Biochemist: A tyrosine sits on a strand of this target, in a site crowded with arginines. The target is a BON domain-containing protein from a Gammaproteobacteria bacterium, and the binder is an antibody Fv.

Target sequence: MVGSEGRTIGEYTDDRGIHTIVKVRLIKEASILARRINVDVHKGVVTLYGRVRSESERRRAKELVVTVKGVTTVEDRLLVRP

Starting heavy (HC) and light (LC) variable domains: VH: EVKLHQSGAELVNPGASVKISCKAPGYILLIDPVEWVKQRPGHGLEWIGEILALTDDTNYNEKFKDKATFTADTSSNTAYMQLSSLTSDDSAVYYCAKDMSGYWGQGTTVTVSS VL: DIELTQSPSSMYASLGERVTITCKASQDIYGFVNWFQQKPGKSPKTLIYHTDRLKDGVPSRFSGSGSGQDYSLIISSLEFEDMGIYYCLQTLELPLTFGGGTKLELK

The two are predicted to dock like this:
Amino acid sequence: MVGSEGRTIGEYTDDRGIHTIVKVRLIKEASILARRINVDVHKGVVTLYGRVRSESERRRAKELVVTVKGVTTVEDRLLVRP
Amino acid sequence: EVKLHQSGAELVNPGASVKISCKAPGYILLIDPVEWVKQRPGHGLEWIGEILALTDDTNYNEKFKDKATFTADTSSNTAYMQLSSLTSDDSAVYYCAKDMSGYWGQGTTVTVSS
Amino acid sequence: DIELTQSPSSMYASLGERVTITCKASQDIYGFVNWFQQKPGKSPKTLIYHTDRLKDGVPSRFSGSGSGQDYSLIISSLEFEDMGIYYCLQTLELPLTFGGGTKLELK
Repeated sequence: MVGSEGRTIGEYTDDRGIHTIVKVRLIKEASILARRINVDVHKGVVTLYGRVRSESERRRAKELVVTVKGVTTVEDRLLVRP
Repeated sequence: EVKLHQSGAELVNPGASVKISCKAPGYILLIDPVEWVKQRPGHGLEWIGEILALTDDTNYNEKFKDKATFTADTSSNTAYMQLSSLTSDDSAVYYCAKDMSGYWGQGTTVTVSS
Repeated sequence: DIELTQSPSSMYASLGERVTITCKASQDIYGFVNWFQQKPGKSPKTLIYHTDRLKDGVPSRFSGSGSGQDYSLIISSLEFEDMGIYYCLQTLELPLTFGGGTKLELK
């Protein structure tokens, strides 16, 4: 299947797909309040912004994102605010 | 440029209810908060509240908690806002948006007859 | 609730002029400010999120800055298509709150 922007068959990790996978992973992670984390994806760059309760929650969010296929960079704009 | 589709304009009597729909292609709408915003002529923008359907999270602006009710239908990837006990103060354009950094719907005009 | 005060409430500016619109919060909002443009008869359009992040497809003449309680939207060289109303929004805490808007008109 060829994507609408000339991508080859099998490389279907556009920004919309990356955003969906990231959101689902954050929603499923019990240690994260997913509502408080906003996600923007632009050409494989994922920006995380919002509030987390601890540095460990911040690290966990970034860990989940960096493993998503198609992610080139994670821009961390999270505020740690208990 | 609008990627969210809202239901059409409503002309209603005082005391009635309306239900506004907000839909996007695919199912990504319901994995993000769907935000609801009111705009009256000359009154700017007011946040009504939000729903994140997959976690069953709703948050209402206290000003609207007795006015608005949010629901969603995951099978149709559609979010809804019901406005109840309508008065002339509820006459406005209502927008949905996919979180506050994303896309907005085209707006739904609600006119409450006097 | 966090209140946002926009200045000016309206203004006239000439093509090519540098325009600055300000948004002052009633408390520190730690950069949790978004900016929107609304043209007549249209829905709002996101320009900038989280202080200075330019949304995809927004012209580079738009930029944002600020910290603490004080934030700005800057149009480096005004174009005809930039007419409309500009709103800031704080996203730090619920309820989310908008500024009162700034109407931008050409001289």

How do they meet?

Structural biologist: Every structure and binding outcome we discuss is computed, not measured. With each chain numbered sequentially, that tyrosine is target Y49. The LC covers it and the surrounding strands, while the HC lies mainly against helical residues, including target K23, I27 and R35. Each candidate is compared with the parent, the best design so far.

Biochemist: What do HC P33N, D99G and M100G do?

Structural biologist: Together they are predicted to be beneficial, and this becomes the parent. In CDR-H1, the proline rests against target R35, whereas the asparagine hydrogen-bonds to its backbone. Neither old CDR-H3 residue holds a steady contact, and HC G100 only grazes target N38 and Y49. HC D57 gains a salt bridge to target R35, although HC S101 loses its hydrogen bond to target Y49. The asparagine's bond and a less bulky loop could both contribute.

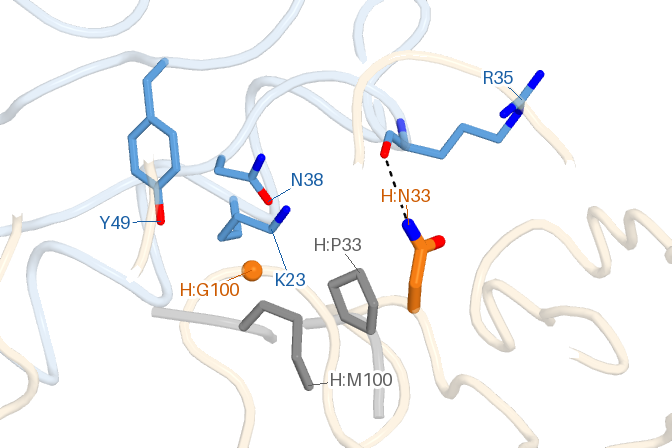
HC P33N and M100G near target R35, N38 and Y49, with old side chains gray, new ones orange and target residues blue. Dashes in these pictures mark polar contacts in a single prediction; a bond that most other predictions lack is treated as absent in the text.

Biochemist: And HC L52Y with LC Y30G and H50F?

Structural biologist: Predicted binding is greatly reduced. HC Y52 meets target I27 and R35 just as the leucine does, and LC F50 keeps contact with target Y49 while adding R77. The clear loss is in CDR-L1, where glycine leaves nothing to cover target L79. That missing hydrophobic contact is a plausible cause, though it isn't isolated.

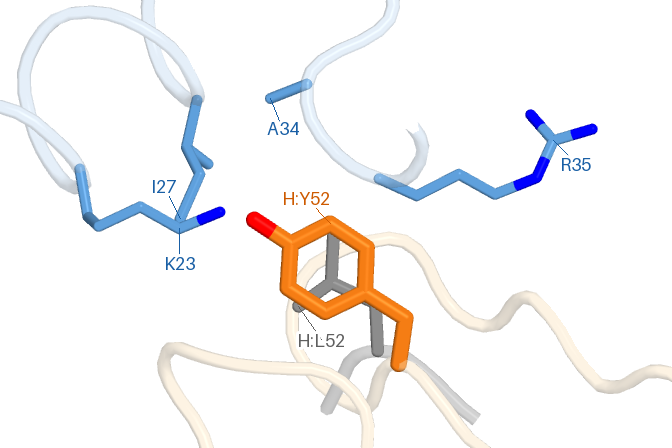
HC L52Y beside target K23, I27, A34 and R35.

Biochemist: How about HC D32E with LC H50D and L92Q?

Structural biologist: They are predicted to diminish binding sharply. HC E32 preserves the salt bridge to target K23, but LC D50 hardly reaches target Y49, which the histidine lies against. In CDR-L3, glutamine adds a hydrogen bond to target R51 but gives up the leucine's contact with R81. Several HC contacts with target R35 also disappear. The polar replacements seem a poor trade for surface coverage.

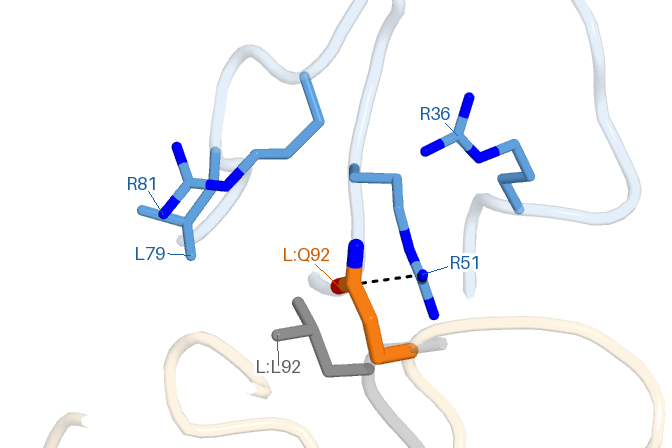
LC L92Q among target R36, R51, L79 and R81.

Biochemist: What happens with HC N33Y and N59S?

Structural biologist: The pair is predicted to be deleterious. The tyrosine leans on target R35 without the asparagine's backbone hydrogen bond, and HC 59 stays marginal either way. HC E50 gains a salt bridge to target R36, while LC L92 loses contact with R36 and R81. Like the original proline, tyrosine may offer bulk where a small hydrogen-bonding group fits better.

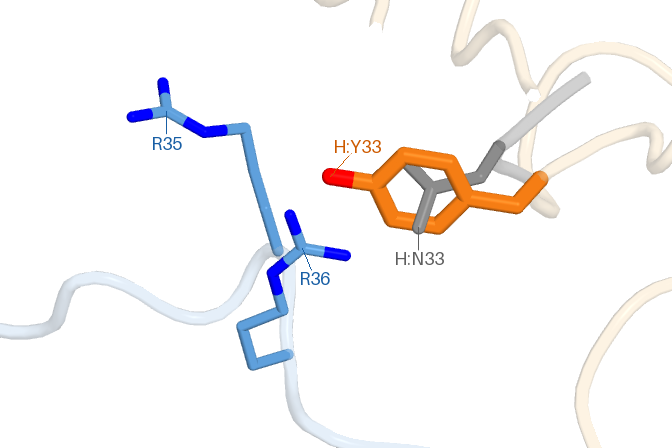
HC N33Y next to target R35 and R36.

Biochemist: Next come HC L54M and D56G with LC K55Q.

Structural biologist: Predicted binding is improved, so these mutations are carried forward. In CDR-H2, the leucine touches target I27, while the longer, flexible methionine reaches V24 as well. The other two positions have no steady contact before or after, and HC D57 loses its salt bridge to target R35. Fuller coverage of the hydrophobic helix face may help, but indirect effects of the other mutations remain possible.

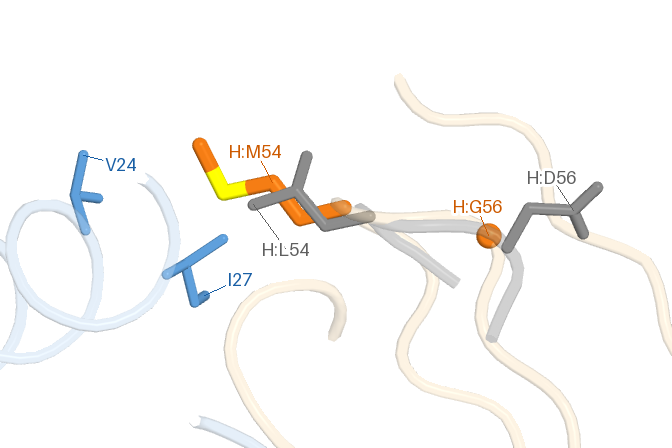
HC L54M and D56G with target V24 and I27.

Biochemist: What about HC S101R and LC L92F?

Structural biologist: That combination is predicted to be neutral, and the parent stays. The serine only brushes target Y49, whereas the arginine forms a salt bridge with D40. LC F92 retains the backbone hydrogen bond to target R51 and lies against both R51 and R81. LC Y30 also engages target R81, but LC E93 loses its salt bridge there. The gains and losses may cancel.

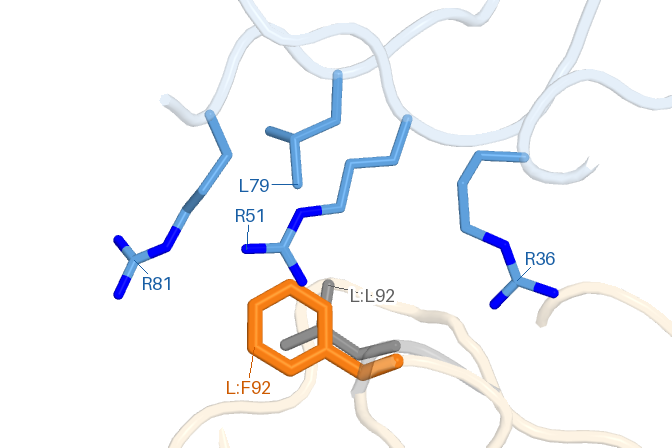
LC L92F with target R36, R51, L79 and R81.

Biochemist: And HC G99N with LC Y49N?

Structural biologist: These are predicted to diminish binding. HC N99 gains a hydrogen bond to target N38, which the glycine only skims. However, the framework residue LC Y49 normally rests against target D40 and Y49 and hydrogen-bonds to D40, and asparagine keeps almost none of that. Losing the broad aromatic surface probably outweighs the new bond.

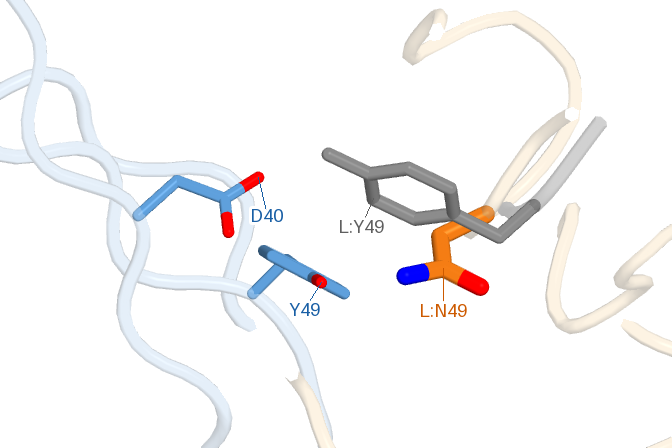
LC Y49N facing target D40 and Y49.

Biochemist: How do HC I31V and T55I fare with LC F32N?

Structural biologist: Predicted binding is reduced. HC I55 sits more fully against target I27 than the threonine does, but the shorter HC V31 keeps target K23 and loses T20. LC F32 covers target G50 and L79, whereas asparagine makes only glancing contacts. A glycine leaves room for a ring to lie close to the strand, so that loss may matter, as may the trimmed isoleucine.

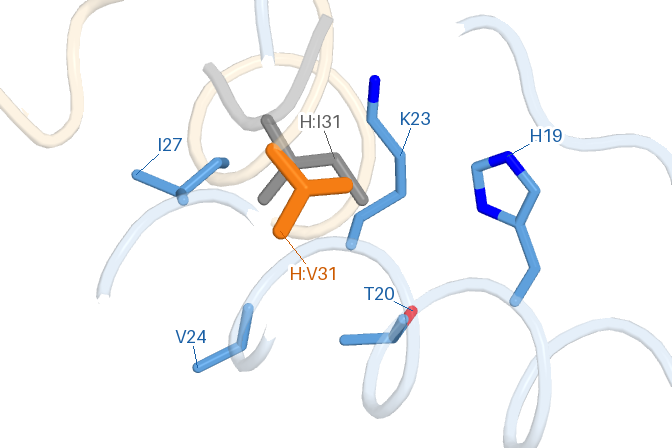
HC I31V along target H19, T20, K23, V24 and I27.

Biochemist: Then HC I28A and A53P with LC E93T?

Structural biologist: This candidate is predicted to be deleterious. HC 28 loses a faint contact with target T20, and HC 53 has no steady contact in either form. LC T93 cannot keep the glutamate's salt bridge to target R81. Contacts with target H19 and R35 fade too, so altered HC loop shape could matter as much as the lost charge.

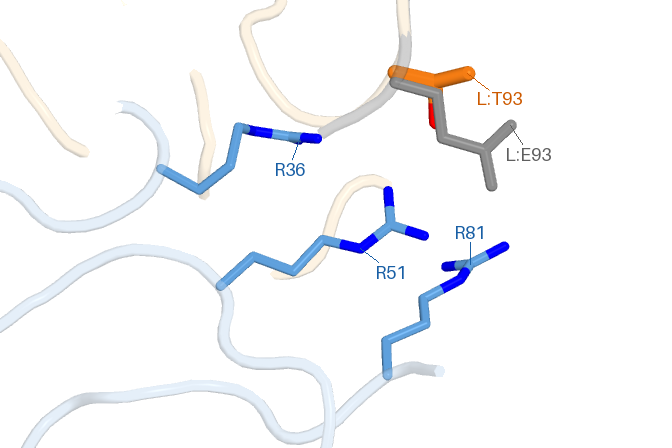
LC E93T near target R36, R51 and R81.

Biochemist: What if HC G100M restores the methionine, alongside LC T91N?

Structural biologist: Predicted binding drops. The methionine finds no steady partner, while glycine lightly touches target N38 and Y49. LC 91 merely shifts a slight contact from target R36 to N38. Elsewhere, the HC gains target K28 but loses contacts at H19, V24 and R35. I infer that a side chain at HC 100 may disturb how the antibody sits.

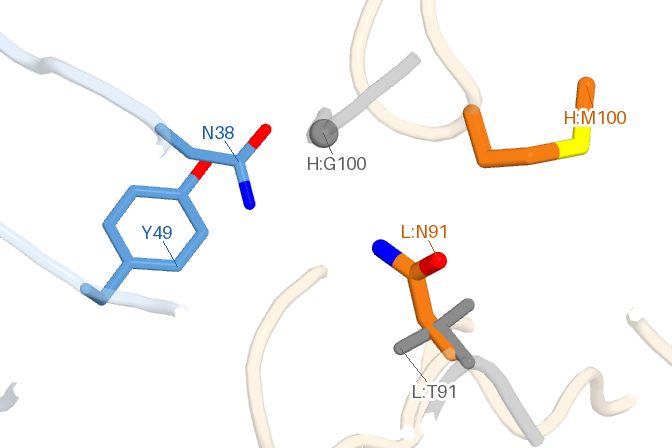
LC T91N and HC G100M by target N38 and Y49.

Biochemist: And HC G100N with LC L92D and E93T?

Structural biologist: They are predicted to be strongly deleterious. LC D92 forms a salt bridge with target R51, but the leucine's contact with R81 goes, as does the glutamate's salt bridge. HC N100 only grazes target R35 and N38, and HC N33 loses its hydrogen bond to the target R35 backbone. Offering an acid to an arginine is apparently not enough to offset these losses.

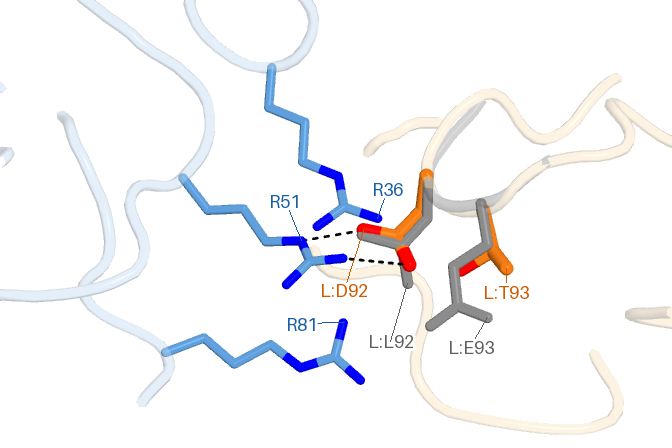
LC L92D and E93T with target R36, R51 and R81, the old binder overlaid on the new pose.

Biochemist: What comes of HC T55V with LC Y30F and Y49F?

Structural biologist: Predicted binding is essentially unchanged, so they aren't kept. HC 55 still just brushes target I27. LC F30 covers target L79 as the tyrosine does, and LC F49 stays against target D40 and Y49 without the hydrogen bond. In this parent, the rings seem to matter more than their hydroxyls, although new contacts at target R35, R51 and R77 could mask a cost.

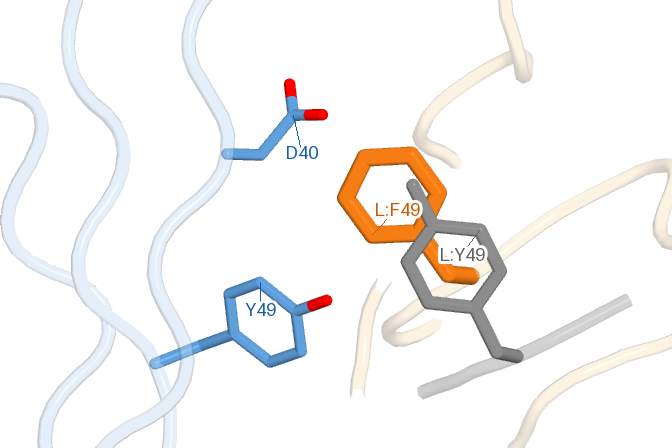
LC Y49F against target D40 and Y49.

Biochemist: How about HC Y27F and L52T with LC E93D?

Structural biologist: Predicted binding is markedly reduced, even though LC D93 bridges to target R51 as well as R81. HC F27 loses the tyrosine's contact with target H19, and HC T52 largely withdraws from target R35, where the leucine rests. HC M54 also loses target V24. A looser fit along the helices is the likelier explanation.

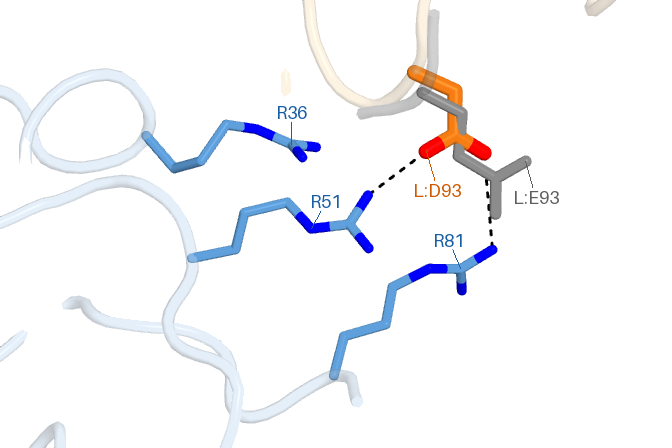
LC E93D among target R36, R51 and R81.

Biochemist: And HC G100Q with LC Q27Y?

Structural biologist: The pair is predicted to diminish binding. HC Q100 trades the glycine's light touch on target Y49 for one on R36, and LC 27 loses a marginal contact with target R81. Contacts are even gained elsewhere, so they don't explain the result well. Still, every replacement of HC G100 so far belongs to a poorer candidate, suggesting a need for space or backbone flexibility.

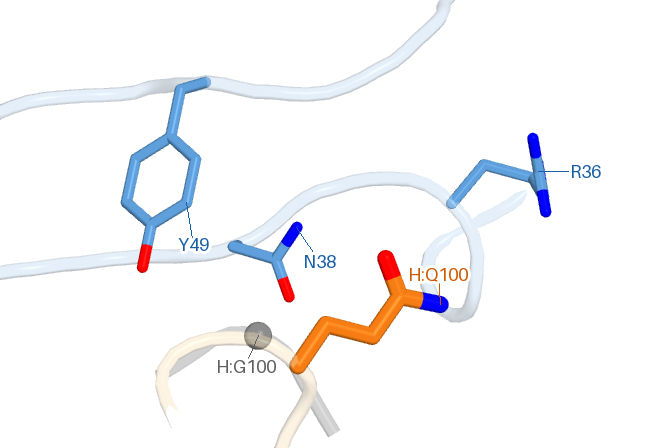
HC G100Q near target R36, N38 and Y49.

Biochemist: What do HC S101N and LC L92Y give?

Structural biologist: They are predicted to boost binding, making this the new parent. HC N101 forms a backbone hydrogen bond with target Y49, which the serine scarcely reaches. LC Y92 keeps the backbone bond to target R51, spreads across R51, L79 and R81, and hydrogen-bonds to R81. LC Y30 engages target R81 too, while the LC E93 salt bridge goes. Arginines offer flat surfaces as well as charge, which suits tyrosine. The neutral phenylalanine candidate has a different HC 101, so we cannot credit the hydroxyl alone.

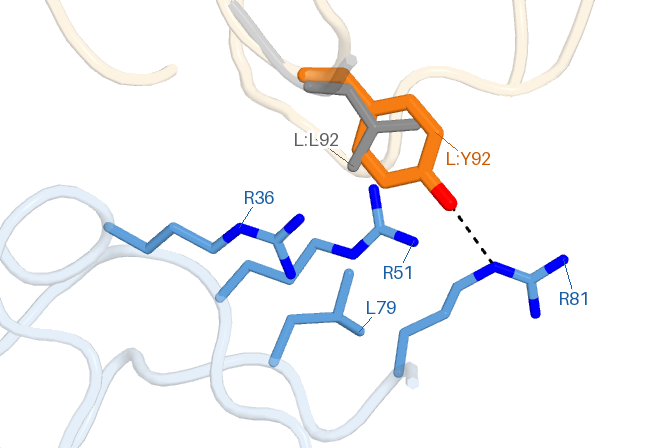
LC L92Y with target R36, R51, L79 and R81.

Biochemist: What about LC F32W and Y49F?

Structural biologist: Predicted binding falls steeply. The tryptophan stays on target G50 and R51 but loses L79, and LC Y92 loses its backbone bond to target R51. LC F49 again keeps the ring contacts without the hydrogen bond to target D40. Since that mutation appears in an earlier neutral candidate, I suspect the larger tryptophan fits poorly, though the parent differs.

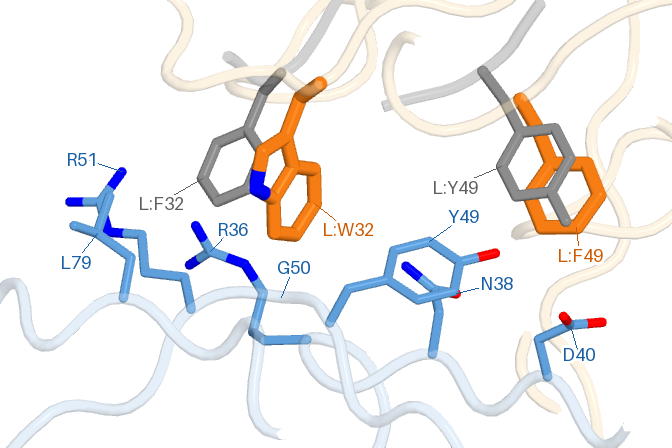
LC F32W and Y49F with target D40, Y49, G50, R51 and L79.

Biochemist: And LC Y30M with Y92E?

Structural biologist: These are predicted to be highly deleterious. The methionine retains target L79 but loses R81. The glutamate forms salt bridges with target R51 and R81, yet gives up the tyrosine's broad coverage, and HC contacts with target R16 and R35 fade. As with aspartate at LC 92, charge pairing seems unable to replace a close-fitting surface.

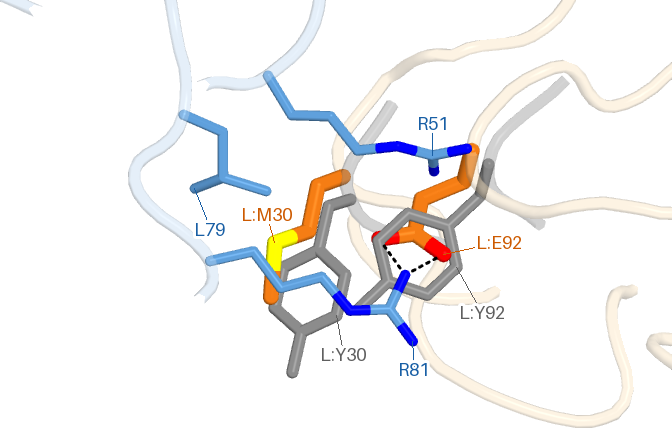
LC Y92E and Y30M beside target R51, L79 and R81.

Biochemist: Which design comes out best overall?

Structural biologist: The one carrying HC P33N, L54M, D56G, D99G, M100G and S101N with LC K55Q and L92Y. Its predicted binding is greatly improved over the start, and its interface is modelled with confidence.

Final sequences: VH: EVKLHQSGAELVNPGASVKISCKAPGYILLIDNVEWVKQRPGHGLEWIGEILAMTGDTNYNEKFKDKATFTADTSSNTAYMQLSSLTSDDSAVYYCAKGGNGYWGQGTTVTVSS VL: DIELTQSPSSMYASLGERVTITCKASQDIYGFVNWFQQKPGKSPKTLIYHTDRLQDGVPSRFSGSGSGQDYSLIISSLEFEDMGIYYCLQTYELPLTFGGGTKLELK

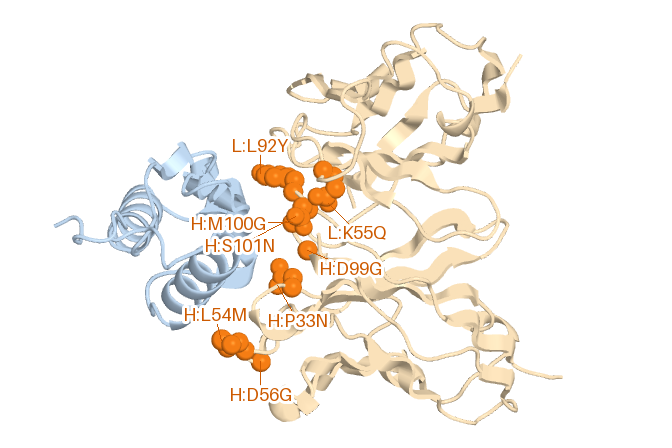
The whole final complex, with the target pale blue, the binder pale orange and side chains that differ from the start as orange spheres.

Biochemist: So what does this target want from a binder?

Structural biologist: Across the strands, the predictions favor aromatic coverage: tyrosines at LC 30 and 92 around target L79 and R81, phenylalanine at LC 32 over target G50, and a ring at LC 49 against target D40 and Y49. The best design also keeps LC H50 and D52 engaging target R77.

Along the helices, they favor HC Y27 by target H19, and hydrophobic HC I31, L52 and M54 against target T20, R35 and I27, respectively. HC D32 and E50 supply salt bridges to target K23 and R35. Asparagines at HC 33 and 101 add backbone hydrogen bonds, with glycines at HC 99 and 100.

They disfavor adding bulk at HC 100, shrinking the LC rings, enlarging LC 32, or putting an acid at LC 92 simply because arginines are nearby. These preferences are inferred from mutations made in groups, but they suggest that fit counts for more here than extra salt bridges.